Researcher: How does a binder cover a patch of exposed phenylalanines while also accommodating the charged side chains around it? That is the problem posed by this face of cold shock protein CspA, from Pseudomonadota.

The target sequence is: METGTVKFFNAQKGFGFITPDAGGKDLFVHISQVRGGAPLQDNQRVQYQSQQGKKGPEAANVSPV

The starting nanobody is: EVQLVESGGGLVQPGGSLTLSCAASGFTSDYTVDAWYRQAPGKKRELVAGITSDGNIYYMDSVKGRFTISRDNAKNSVYLQMNSLRAEDTAVYYCARDNIDLDNPNTIYESWGQGTLVTVSS

Folding the sequences together gives this model.
């Protein structure tokens, strides 16, 4: 489980980006990967799993800390 | 400016298939989120599926397993393969592109196509 901070989340569009605590590239997150299905908020602290997808890293199983 | 042109809509029987295409031209940022939306008469426009320029894909629950979104970067085009079509899939389908500035990702430039009609009827 990794942690990071929501850089922004657009609730109307249902997606945003997470800045990892460990550094590196911001991660795309879609509301379908958020546990509970609620929109994230800007600057919200989250935990997530980084996945090595075929097309690069992605954030999954995102939830508040 | 960004131009999006949808094609591929039409009349199809229940259980049938259609492929929608969305050809994009004009400005393209380093990161895009492309999506298909649909709007049935008298209803709100709803997300169907989305794909990012780096390959993240998402679907609304009711189309999972039936619809497949894909992207051809060389043609700057996005596709929606629709299988096992049902009457409730009848709608005008719109493609949309969000151009995202990686340095200021809270600033989103949204562009829409004019739509293509899909009718699922006996």
């Amino acid at each position: 489980m990794e942690t990071g901070t929501v850089k922004f989340f657009n609730a109307q569009k249902g997606f945003g980006f997470i800045t990892p605590d460990a550094g590196g590239k911001d991660l795309f997150v879609h509301i379908s990967q958020v546990r509970g299905g609620a929109p994230l908020q800007d600057n919200q602290r989250v935990q997530y799993q980084s996945q090595q997808g075929k097309k690069g890293p992605e954030a999954a199983n995102v939830s508040p800390v | 400016e960004v131009q999006l042109v949808e094609s591929g809509g039409g009349l199809v029987q229940p259980g049938g298939s259609l492929t929608l295409s969305c050809a994009a031209s004009g400005f393209t940022s380093d990161y895009t989120v492309d999506a298909w939306y649909r709007q049935a008469p008298g209803k709100k426009r709803e997300l169907v599926a989305g794909i990012t320029s780096d390959g993240n894909i998402y679907y609304m629950d009711s189309v999972k397993g039936r619809f497949t979104i894909s992207r051809d970067n060389a043609k700057n085009s996005v596709y929606l393969q629709m299988n096992s079509l049902r009457a409730e899939d009848t709608a005008v389908y719109y493609c949309a592109r969000d151009n995202i500035d990686l340095d200021n990702p809270n600033t989103i430039y949204e562009s829409w196509g004019q739509g293509t009609l899909v009718t699922v009827s006996s």

Modeller: None of these binders has been made or assayed, so structures and binding effects alike are predictions. Numbering is sequential along each chain and follows no antibody scheme.

At the start, the binder's CDR1 sets Tyr31 and Val33 against target Phe17 and Phe15, while CDR2 gathers around target Phe28. In CDR3, Ile100 lies across target Phe15 and Phe17, and Asp98 and Glu110 both form salt bridges with target Lys13.

Researcher: What happens to the binder with tyrosine in place of Gly55 in CDR2, plus tryptophan in place of Asp98 and lysine in place of Pro105 in CDR3?

Modeller: Predicted affinity decreases, and the starting design remains the incumbent. Asp98 pairs with target Lys13, Pro105 rests on target Lys7 and Phe8, and Gly55 grazes target Lys55. The variant has no reliable pose, but removing an acid and adding a base near these lysines may be unfavorable.

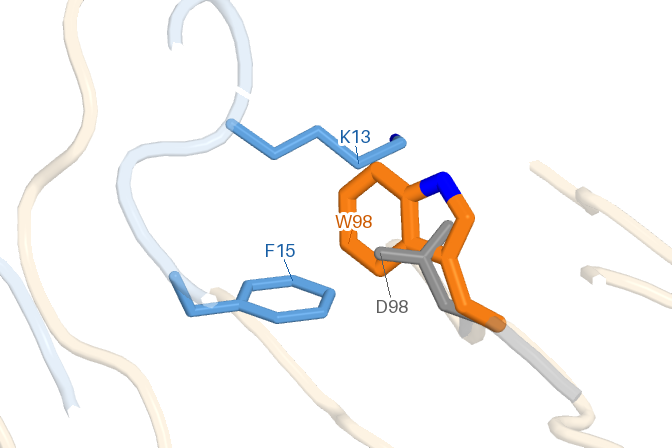
Tryptophan in place of Asp98 is overlaid on the earlier pose near target Lys13 and Phe15, with the old side chain gray, the new orange and target residues blue. Dashes in these pictures mark polar contacts in a single prediction; only those that persist from model to model count as bonds in the text.

Researcher: What about serine in place of Asn56 and threonine in place of Ile57 in CDR2, with tryptophan in place of Leu102 in CDR3?

Modeller: This is a better predicted binder and becomes the incumbent. Leu102 only brushes target Lys7, whereas Trp102 lies against target Phe17, Phe28, Lys55, Gly56 and Pro57, and hydrogen-bonds to the Pro57 backbone. An indole offers both a broad face and a hydrogen-bond donor, which plausibly suits this spot.

The pose also shifts. Binder Asp30 gains a salt bridge to target Lys55, and binder Tyr31 moves from target Phe17 to that lysine. CDR2 leaves target Phe28, with Ser56 and Thr57 just reaching target Ser32. This variant alone cannot apportion the credit.

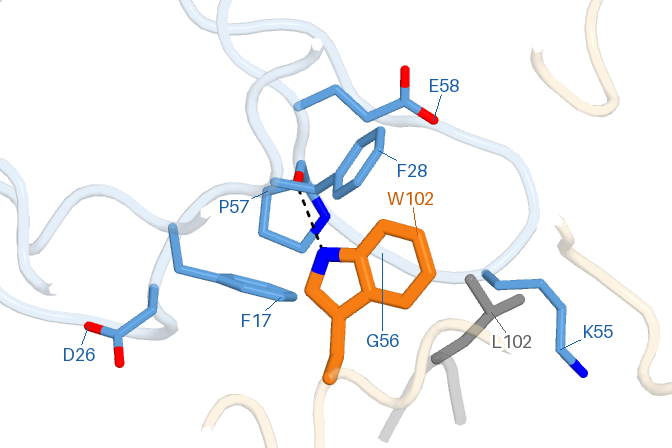
Tryptophan in place of Leu102 is shown in the new pose among target Phe17, Phe28, Lys55 and Pro57.

Researcher: And tyrosine in place of Thr52, in CDR2?

Modeller: Computed binding goes down sharply. Thr52 sits against target His30, and with tyrosine the binder cannot be placed with confidence. The ring is probably too large for that space.

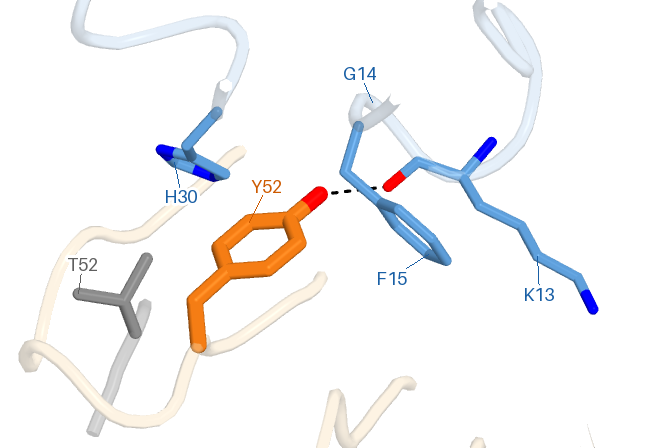
Tyrosine in place of Thr52 appears with target Lys13, Gly14, Phe15 and His30.

Researcher: Suppose we take asparagine in place of Asp54, leucine in place of Asp98 and glutamate in place of Asp101.

Modeller: That set is predicted to destabilize the complex greatly. In the incumbent, Asp54 of CDR2 sits near the like charge of target Glu58, Asp98 pairs with target Lys13, and Asp101 skims target Phe17. Neutralizing Asp54 looks helpful on paper, but without a dependable pose the cause of the loss stays open.

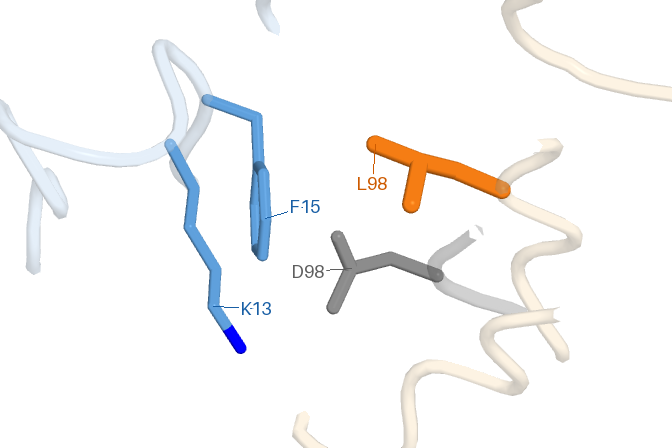
Leucine in place of Asp98 is drawn beside target Lys13 and Phe15.

Researcher: How does leucine in place of Thr57 fare, with methionine in place of Asp98 and glutamine in place of Glu110?

Modeller: It is a much poorer predicted binder, with no settled pose. Thr57 has little contact to lose, but the other mutations remove both acids that pair with target Lys13. Leaving that lysine without a countercharge may contribute.

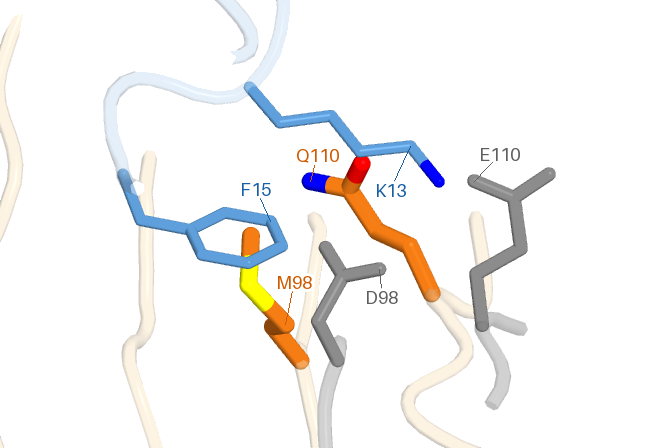
Methionine in place of Asp98 and glutamine in place of Glu110 appear with target Lys13 and Phe15.

Researcher: What of isoleucine in place of Thr57, leucine in place of Trp102 and aspartate in place of Asn106?

Modeller: Predicted affinity decreases steeply, and the binder's placement becomes uncertain. Thr57 and Asn106 touch the target only lightly, the latter at Lys7 and Phe8, so the extensively packed Trp102 is the likeliest loss, though it is not isolated here.

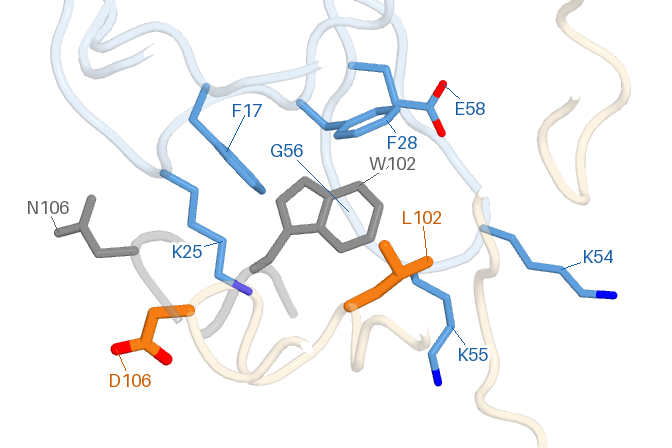
Leucine in place of Trp102 and aspartate in place of Asn106 are overlaid on the earlier pose with target Phe17, Phe28 and Lys55.

Researcher: What does tyrosine in place of Asp98 do alone?

Modeller: Computed binding goes up, making this the incumbent. Tyr98 gives up the salt bridge but keeps contact with target Lys13 and Phe15, and the binder's framework Tyr37 gains a hydrogen bond to the backbone of target Gln12. The ring may cover the lysine's hydrocarbon stem and the phenylalanine better, while binder Glu110 still supplies a countercharge. So position 98 need not be acidic.

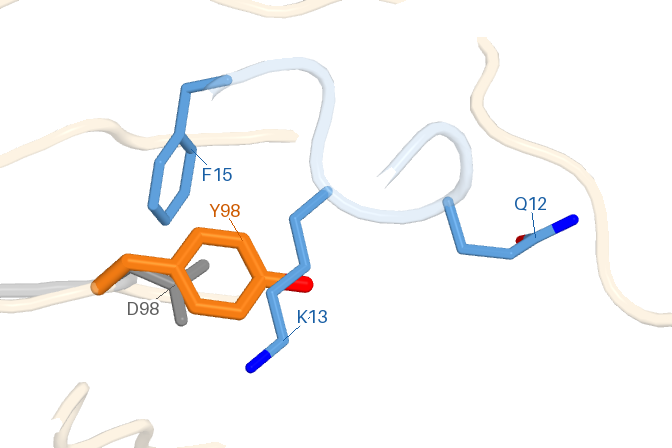
Tyrosine in place of Asp98 is shown with target Gln12, Lys13 and Phe15.

Researcher: And leucine in place of Trp102, by itself?

Modeller: The result is a far poorer predicted binder. Trp102 spans target Phe17, Phe28 and the stretch from Lys55 to Pro57, and no trustworthy pose survives its replacement. This isolates its importance, presumably because leucine has less surface and no side-chain donor for the target backbone.

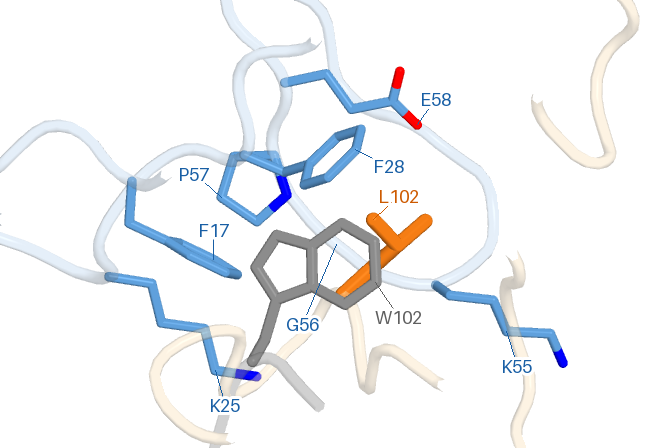
Leucine in place of Trp102 is superimposed on the earlier pose near target Phe17, Phe28 and Pro57.

Researcher: Consider serine in place of Asp30, glutamate in place of Asp54 and arginine in place of Glu110.

Modeller: Computed binding goes down a long way. Ser30 still touches target Lys55 but loses the salt bridge, Glu54 remains near the like charge of target Glu58, and Arg110 trades the pairing with target Lys13 for no lasting contact. Giving up attractions while retaining a repulsion probably explains the decline.

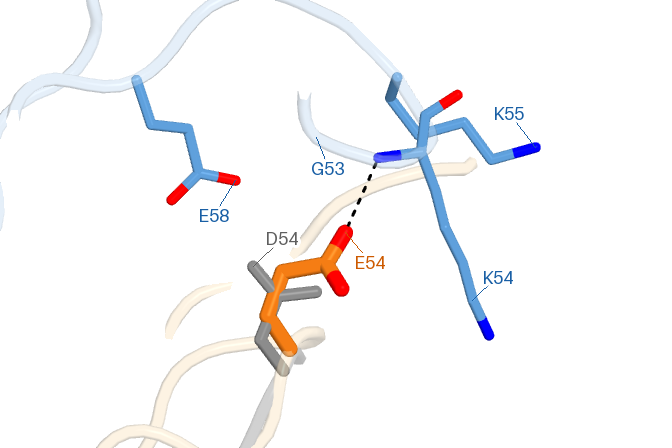
Glutamate in place of Asp54 appears with target Gly53, Lys54, Lys55 and Glu58.

Researcher: What follows from leucine in place of Ser56, tyrosine in place of Ile100 and serine in place of Trp102?

Modeller: Together they are predicted to destabilize the complex severely, leaving its geometry unresolved. Ser56 is peripheral, but Ile100 covers target Phe15, Phe17 and Phe28, sharing the last two with Trp102. Serine likely leaves a gap there, and tyrosine may crowd the rings.

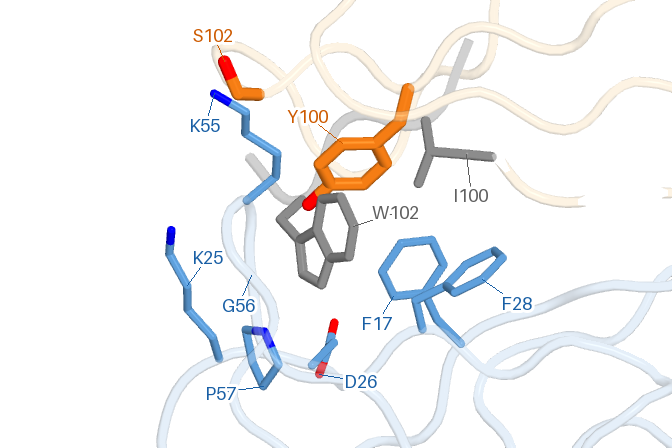
Serine in place of Trp102 and tyrosine in place of Ile100 are overlaid on the earlier pose with target Phe17, Phe28 and Pro57.

Researcher: How about asparagine in place of Ser56, leucine in place of Trp102 and serine in place of Asn106?

Modeller: There is a large decrease in predicted affinity, and no credible pose. Ser56 and Asn106 make only glancing contacts. Leucine at 102 is very costly even alone, so this says little about its companions.

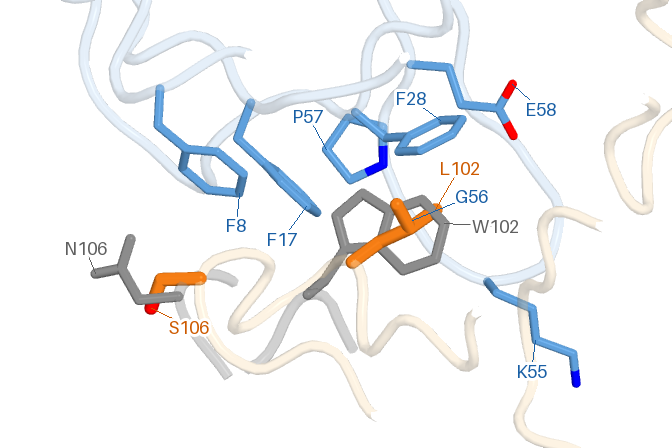
Leucine in place of Trp102 and serine in place of Asn106 are laid onto the earlier pose with target Phe8, Phe17 and Phe28.

Researcher: And isoleucine in place of Tyr31, isoleucine in place of Asp54 and valine in place of Asn106?

Modeller: Computed binding is essentially unchanged, so the incumbent stays. Ile31 loses the tyrosine's contacts with target Phe28 and Lys55, and binder Asp30 loses its salt bridge. In exchange, Ile54 removes the like charge near target Glu58, Val106 meets target Phe8, binder Thr32 reaches target Phe28, and binder Ser56 hydrogen-bonds to target Ser32. The gains and losses appear to cancel.

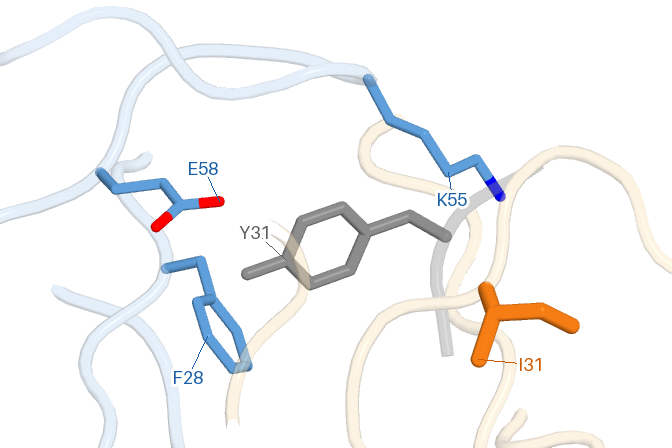
Isoleucine in place of Tyr31 is drawn with target Phe28, Lys55 and Glu58.

Researcher: What comes of glycine in place of Ser56, tryptophan in place of Tyr98 and glycine in place of Trp102?

Modeller: They make a much poorer predicted binder, whose position is undetermined. Glycine at 102 removes the whole indole from target Phe17 and Phe28, probably enough to explain the result. Whether Trp98 could match tyrosine against target Lys13 and Phe15 remains unclear.

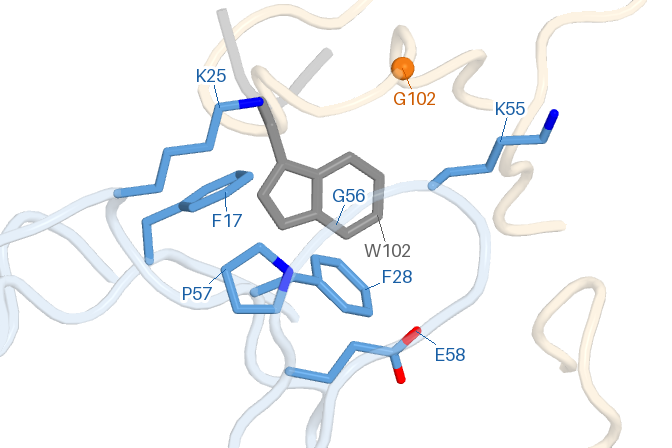
Glycine in place of Trp102 is overlaid on the earlier pose near target Phe17, Phe28 and Pro57.

Researcher: Take isoleucine in place of Thr57, aspartate in place of Tyr98 and leucine in place of Trp102.

Modeller: Predicted affinity decreases greatly, with no convincing pose. These mutations restore starting residues, taking one ring away from target Lys13 and Phe15 and another from target Phe17 and Phe28. That agrees with the single mutations at 98 and 102, while any effect at the lightly engaged position 57 is hidden.

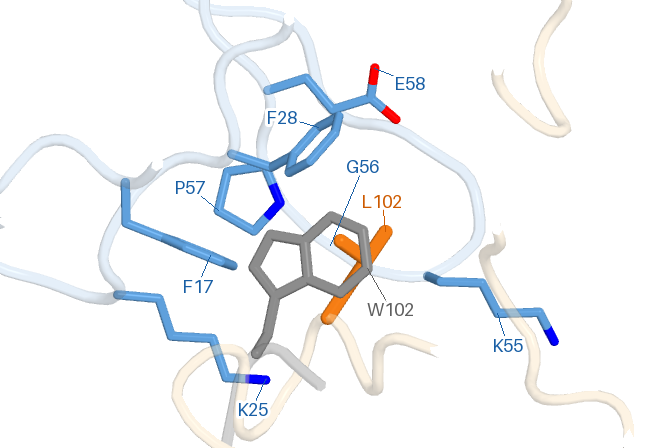
Leucine in place of Trp102 is laid onto the earlier pose beside target Phe17, Phe28 and Lys55.

Researcher: What about leucine in place of Ile100?

Modeller: Computed binding goes down markedly. Leu100 keeps contact with target Phe15 and Phe28 but loses Phe17. The two side chains are isomers, so shape is the likely cause: isoleucine branches at the beta carbon, next to the backbone, and leucine one carbon farther out.

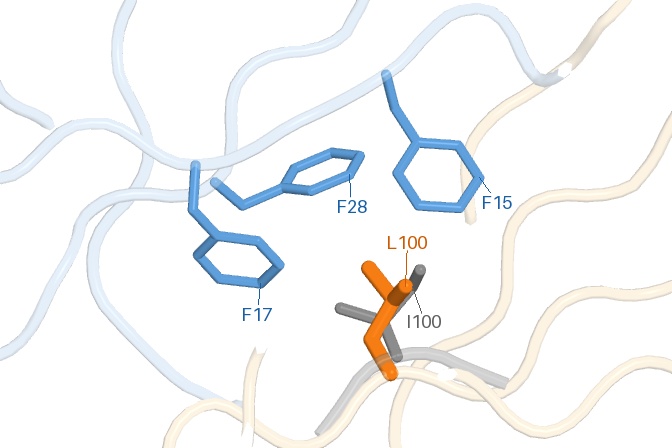
Leucine in place of Ile100 appears among target Phe15, Phe17 and Phe28.

Researcher: And aspartate in place of Val33, tryptophan in place of Tyr58 and alanine in place of Pro105?

Modeller: This variant is predicted to destabilize the complex substantially. Val33 nestles against target Phe15, Phe28 and His30. Asp33 keeps only Phe28 and pairs with target Lys55, which binder Asp30 releases. Ala105 loses the proline's contact with target Phe17. Trp58 retains target Ile31 and adds Ser32 and a hydrogen bond to the Gly37 backbone, but such gains seem outweighed, perhaps by lost packing and a charge placed beside aromatic rings.

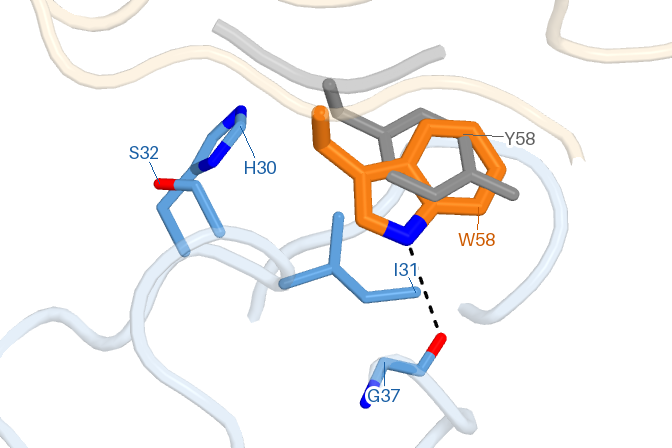
Tryptophan in place of Tyr58 is shown with target His30, Ile31, Ser32 and Gly37.

Researcher: What happens with serine in place of Asp54, valine in place of Ile100 and isoleucine in place of Pro105?

Modeller: Predicted affinity increases, and this becomes the incumbent. Ser54 replaces the like charge near target Glu58 with a hydrogen bond. Val100, still beta-branched, lets go of target Phe15 but holds Phe17 and Phe28. Where proline meets only target Phe17, Ile105 also reaches Lys7, Phe8 and Asp26. Binder Tyr31 and Ser56 gain hydrogen bonds to target Glu58 and Gln33, respectively. Any of these could help, and their shares cannot be separated.

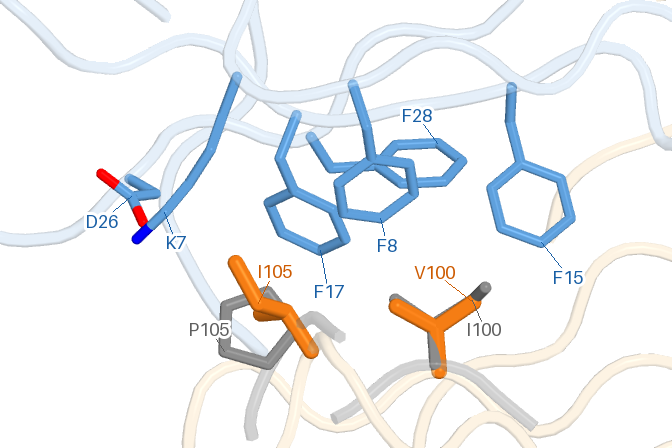
Isoleucine in place of Pro105 and valine in place of Ile100 appear with target Lys7, Phe8, Phe15, Phe17, Asp26 and Phe28.

Researcher: Which design is best overall?

Modeller: That incumbent, a far better predicted binder than the start, with a confidently modelled interface. It carries Ser54, Ser56, Thr57, Tyr98, Val100, Trp102 and Ile105.

Its sequence is: EVQLVESGGGLVQPGGSLTLSCAASGFTSDYTVDAWYRQAPGKKRELVAGITSSGSTYYMDSVKGRFTISRDNAKNSVYLQMNSLRAEDTAVYYCARYNVDWDNINTIYESWGQGTLVTVSS

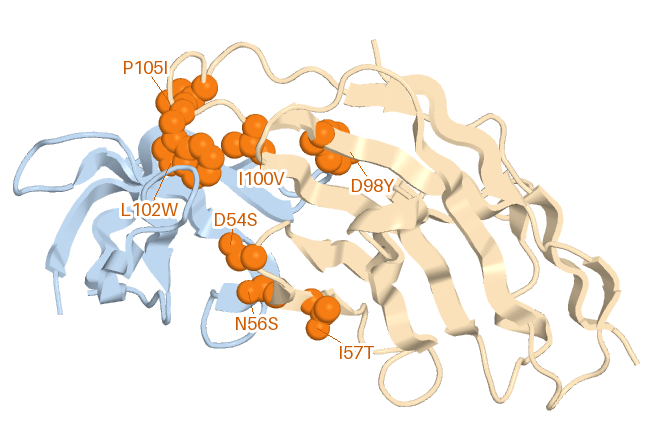
The final complex shows the target in pale blue and the binder in pale orange, with side chains that differ from the start as orange spheres.

Researcher: So what does this target want from a binder?

Modeller: The predictions favor a CDR3 that covers the phenylalanines with well-fitted side chains. The clearest cases are tryptophan at 102, which also bonds to the target backbone, and tyrosine at 98. Position 100 appears to suit beta-branched isoleucine or valine. Valine at 33 and isoleucine at 105 extend the nonpolar cover, though their support comes from combined mutations.

Around the rim, the favored design pairs binder Glu110 and Asp103 with target Lys13 and Lys25, and offers target Glu58 neutral hydroxyls from Tyr31 and Ser54. The predictions argue against shrinking Trp102, leucine at 100 and a bulky ring at 52, and more tentatively against a charge at 33 or removing the acid at 110.